# Fitting a helical minibinder to a hemerythrin-like domain

A protein surface that mixes charged and oily side chains poses an awkward problem. A binder has to cover the nonpolar parts while offering partners to any polar groups it takes out of water. The target here, a hemerythrin-like domain-containing protein from Nitrosomonadales, presented such a surface along its helices.

Target sequence: MRKLSAIEHRLIEDEHARLDQLLQDLREACCNFGSVKDCQGCGREKIASCQGRLNSFAYDFLDFVIQHFRNEEKIMAGASRTQDSNEYFRLHQKEHARLLKEMESLMQELLAMSKQGHTAVAIREFHYRVAELFGEHTRTFDDPFISRPHSGKE

The starting minibinder, 66 residues long: DIERHRRRNRRQIRRVRRAIRRTERRIAAGEDSGRIRRTLAVQRQELAMYEFVRRALEREYREARQ

All structures and binding effects described here were computed, not measured. Each step edited the baseline, meaning the best design so far.

## The edges of the interface

The first step, R35N in the binder's second helix, was predicted to be affinity-neutral. Arginine had hydrogen-bonded to target N86 and the backbone of A77, and rested against F89. Asparagine kept only the N86 bond, suggesting that the rest was dispensable. Like every neutral edit, it was not carried forward.

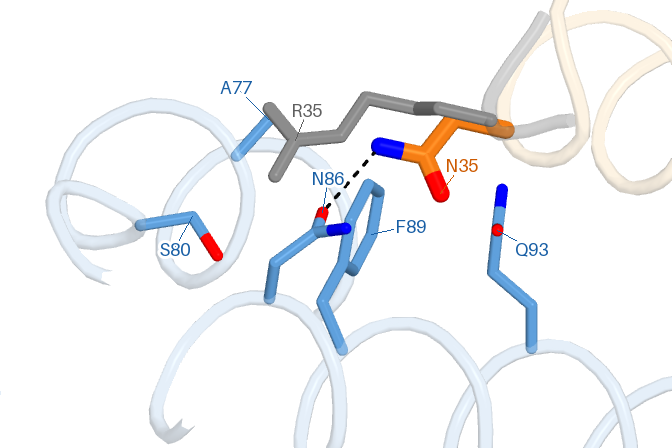
R35N, with the old side chain in gray, the new one in orange, and target A77, S80, N86, F89 and Q93 in blue. Each close-up shows one of several predicted models, with close polar atoms joined by dashes; the text counts only contacts that most of the models share.

Further along that helix, Q45I was modelled as neutral for binding. Isoleucine gave up a hydrogen bond to target E104, kept the packing against L100 and K101, and added A97, perhaps an even trade.

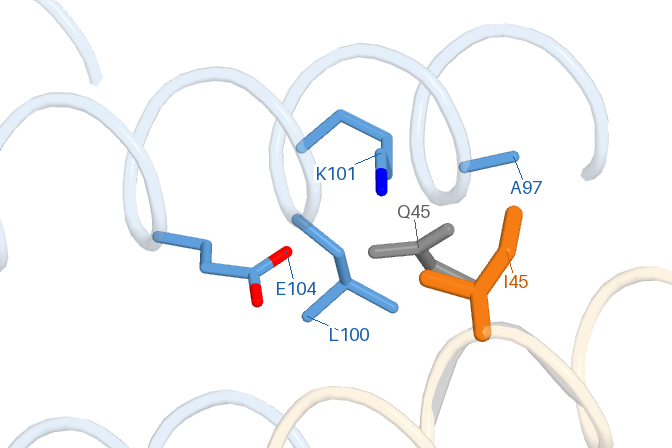
Q45I beside target A97, L100, K101 and E104.

The E60D variant, set against the baseline, was a far weaker binder in the prediction. Late in the second helix, the shorter acid kept the hydrogen bond to target Y59 and added one to N55, while binder M49 lost touch with target I66. These contacts did not explain so large a drop.

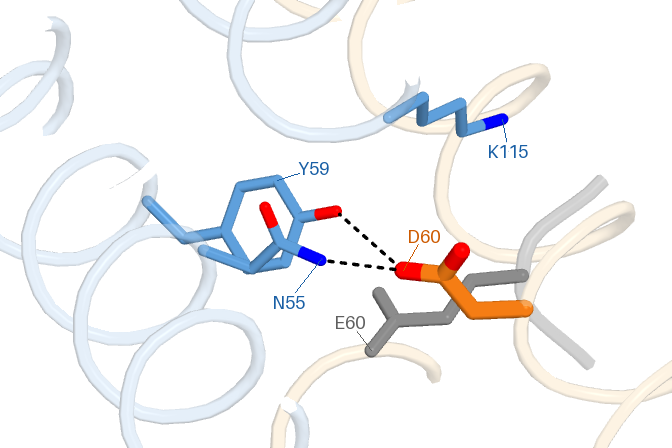
E60D with target N55, Y59 and K115.

D1A, in the binder's opening loop, was computed to leave affinity about the same. Neither side chain made steady contact with the target.

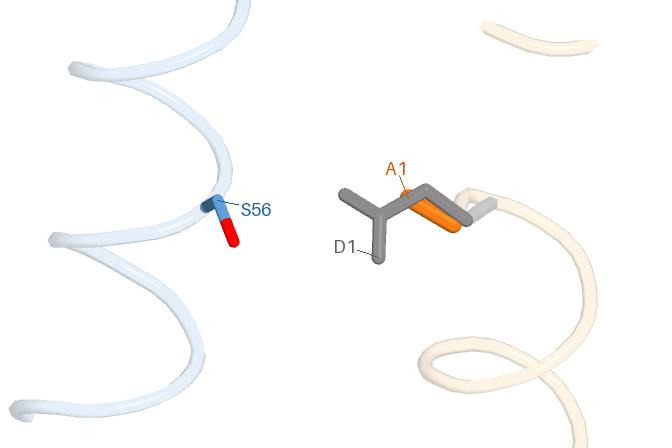
D1A and target S56.

## The first helix and the central patch

V16I, in the first helix, was neutral for predicted binding. Valine had only grazed target R70, and isoleucine found no lasting partner, so little seemed to be at stake.

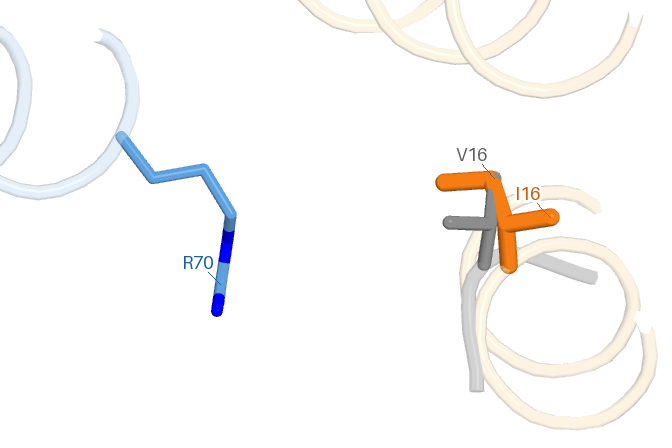
V16I and target R70.

A variant combining H5L and Q12K in the first helix with V53N in the second was modelled as an equivalent binder. Leucine kept histidine's packing against target Y59 but lost its contacts with S56. Lysine replaced a hydrogen bond to target D63 with a salt bridge, and asparagine only brushed target Y59, where valine had packed. The binder also shifted, so gains and losses may have cancelled.

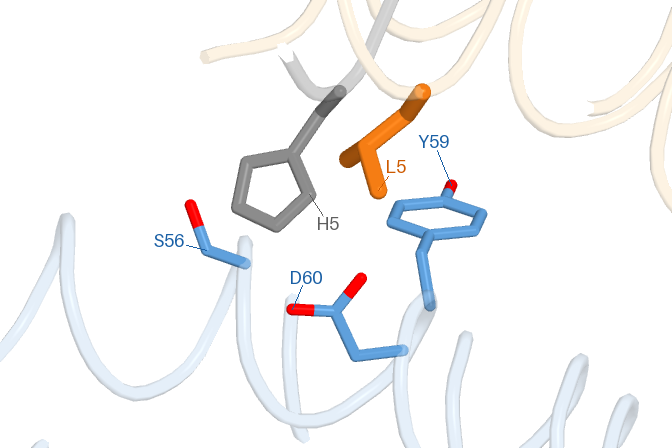
H5L with target S56, Y59 and D60.

Y50F, in the second helix, sharply reduced predicted affinity. Tyrosine had leaned on target I66 and hydrogen-bonded to D63. Without its hydroxyl, the binder could not be placed reliably, suggesting that this bond helped anchor the baseline's arrangement.

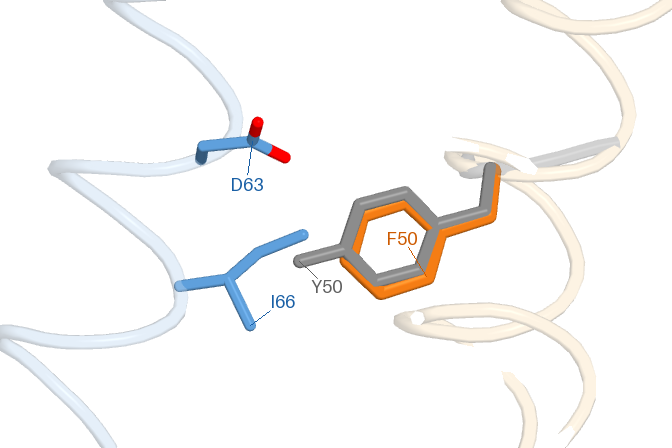
Y50F with target D63 and I66.

R15E, in the first helix, was predicted to be favorable for binding and entered the baseline. The original arginine had sat near target R70, positive against positive. Glutamate made no steady contact, so the likely benefit was relief from repulsion. Binder R38 also gained packing against target K94.

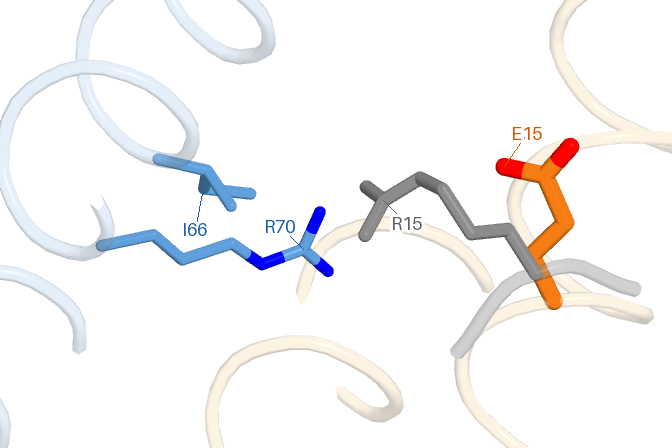
R15E with target I66 and R70.

## The face of the second helix

The variant carrying R38M, Q45L and E46A was computed to be a far weaker binder, with no dependable placement. The edits removed side chains that had hydrogen-bonded to target Q93 and E104 and formed a salt bridge with target R70. Losing so much polar pairing probably mattered, but no single edit could be blamed.

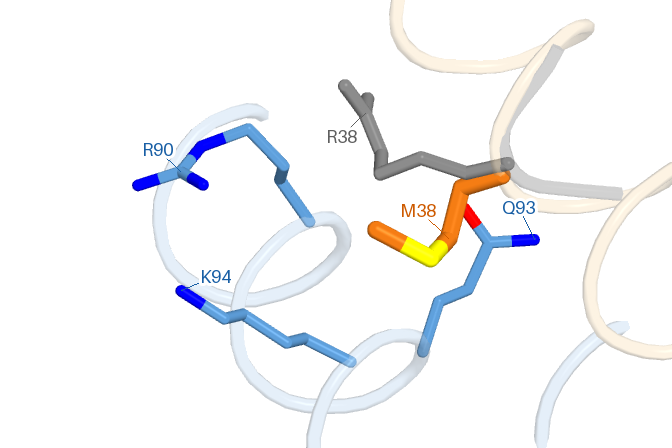
R38M with target R90, Q93 and K94.

Y50W was strongly affinity-reducing in the model. Tryptophan lay against target L62, D63 and I66 but lacked tyrosine's hydrogen bond. Elsewhere, binder Q45 lost its bond to target E104 and binder F52 lost contact with target L111, hinting that the larger ring fitted poorly in these surroundings.

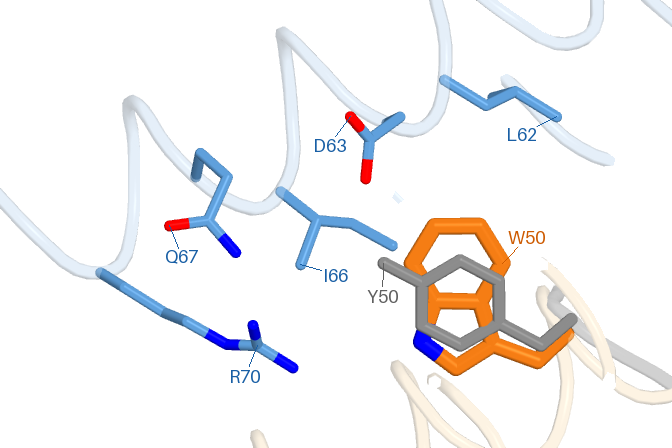
Y50W among target L62, D63, I66, Q67 and R70.

Y50H was highly unfavorable for predicted binding and left the binder's position uncertain. Histidine can form hydrogen bonds, but it may have been too short to reach target D63 while covering I66 as tyrosine had.

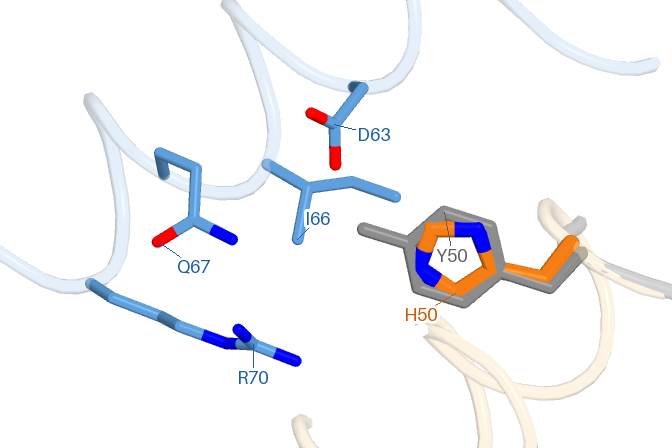
Y50H, laid onto the earlier design's pose, with target D63, I66, Q67 and R70.

The M49A variant was predicted to be a stronger binder and became the baseline. Methionine had touched target L62, I66, L100 and E104, whereas alanine reached only L62. However, binder V42 now met target Q93, and binder E60 bonded to target N55. Removing bulk may have let the whole helix settle better.

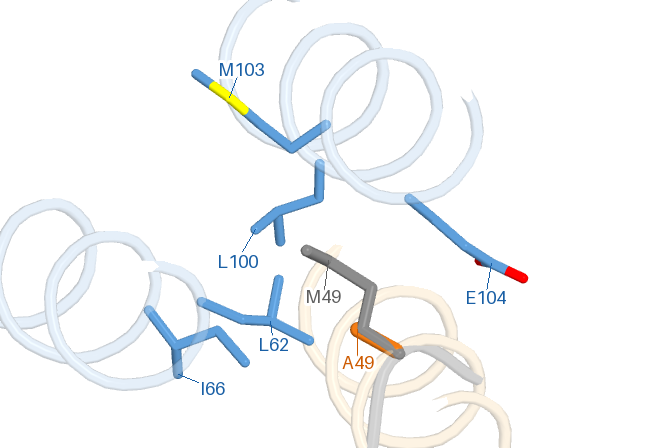
M49A among target L62, I66, L100, M103 and E104.

R35G lowered the computed affinity. Glycine lost the hydrogen bond to target N86 and the packing against F89. The tolerated asparagine had kept that bond, so its loss was a plausible cause, as was glycine's tendency to loosen helices.

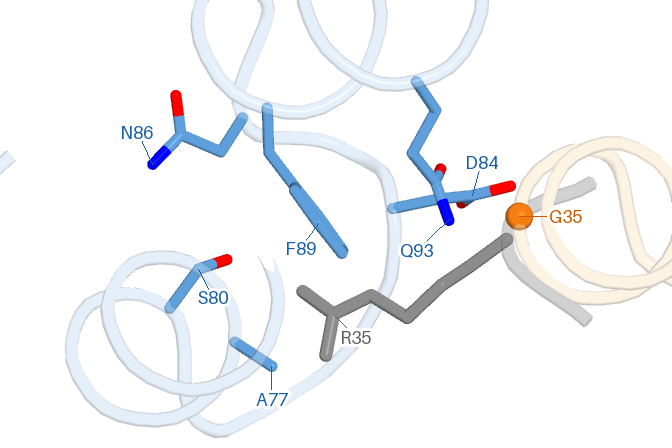
R35G with target D84, N86, F89 and Q93.

## Across both helices

Together, H5L and Q12Y in the first helix and E63Y in the second were modelled as very unfavorable for binding. The old side chains had hydrogen-bonded to target S56 and D63 and formed a salt bridge with target K115. No trustworthy complex emerged, and the edits' individual costs could not be separated.

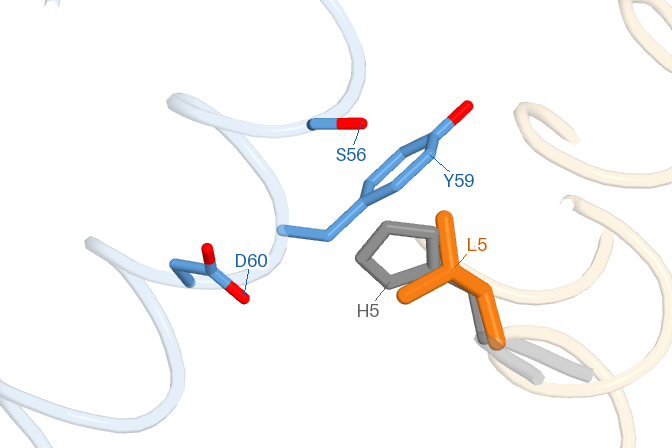
H5L, laid onto the earlier design's pose, with target S56, Y59 and D60.

The variant combining H5Y in the first helix with Y50W and F52I in the second was a stronger predicted binder and became the baseline. Tyrosine kept histidine's contacts with target S56 and Y59 and added a hydrogen bond to D60. Tryptophan packed against target D63, I66 and Q67 without the old hydrogen bond. Isoleucine touched target L100 and E104, where phenylalanine had spanned E104, M107, Q108 and L111.

The binder shifted too, letting its R38 bond to the backbone of target A77 and S80. Since Y50W alone had fared badly, its effect seemed to depend on context. The smaller neighbors at binder positions 49 and 52 may have made room, though no variant isolated the source of the gain.

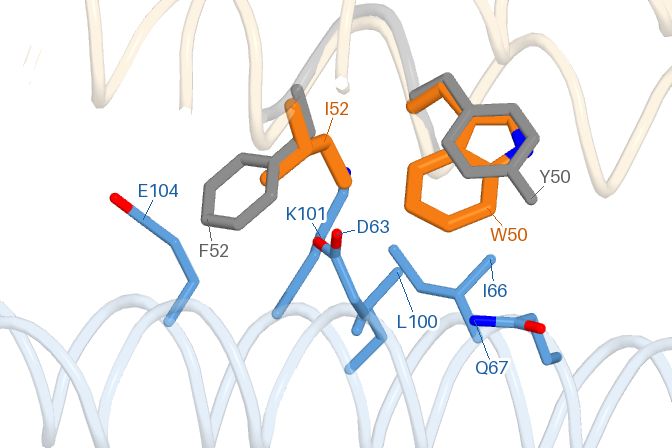
F52I and Y50W, with the old binder laid onto the new pose, beside target D63, I66, Q67, L100, K101 and E104.

R8W, in the first helix, greatly reduced predicted affinity. Arginine had formed salt bridges with target D60 and D63. A bulky, uncharged ring cannot replace that pairing, which may explain why no reliable binding arrangement was found.

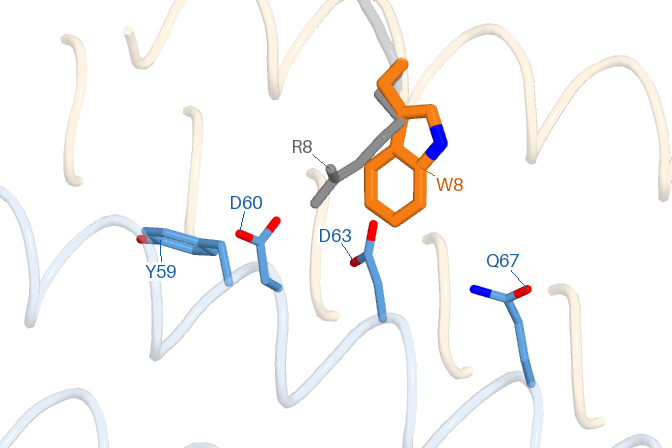
R8W, laid onto the earlier design's pose, with target Y59, D60, D63 and Q67.

R59N, late in the second helix, was computed to be neutral for binding. Asparagine gave up a salt bridge to target E104 and found no replacement, suggesting that this charge pair contributed little.

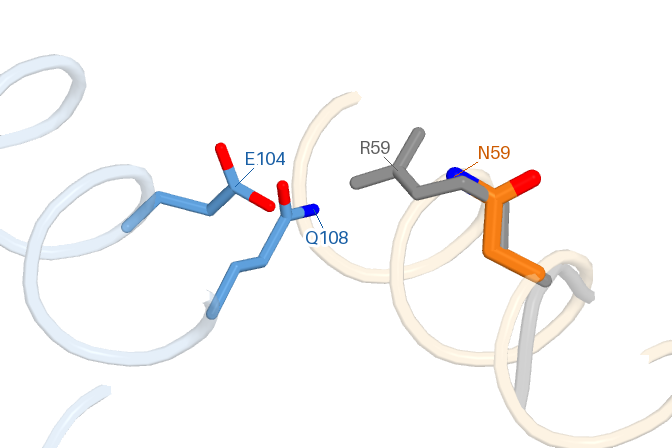
R59N with target E104 and Q108.

## The whole interface

The best design carried H5Y, R15E, M49A, Y50W and F52I. It was predicted to bind far better than the starting design, with a confidently modelled interface.

Final sequence: DIERYRRRNRRQIREVRRAIRRTERRIAAGEDSGRIRRTLAVQRQELAAWEIVRRALEREYREARQ

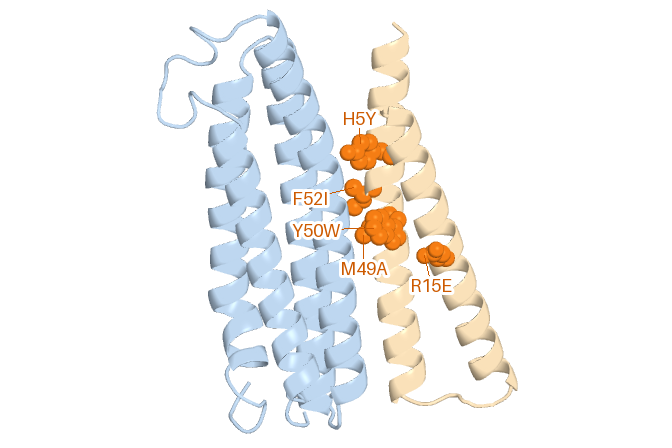
The final complex, with the target in pale blue, the binder in pale orange and side chains that differ from the start as orange spheres.

On the binder's first helix, the predictions favored arginine at position 8, facing target D60 and D63, and glutamate over arginine at 15, near target R70. On the second, they favored a small residue at 49 and glutamate over aspartate at 60, beside target N55 and Y59. Position 35 accepted either arginine or asparagine, both able to hydrogen-bond. Binder E46 and E63 kept salt bridges to target R70 and K115, though neither was tested alone.

Over target D63 and I66, binder position 50 called for an aromatic matched to its surroundings: tyrosine originally, or tryptophan alongside binder Y5, A49 and I52. The predictions argued against phenylalanine or histidine there, glycine at 35, tryptophan at 8, and trading several paired polar side chains for more hydrophobic ones at once.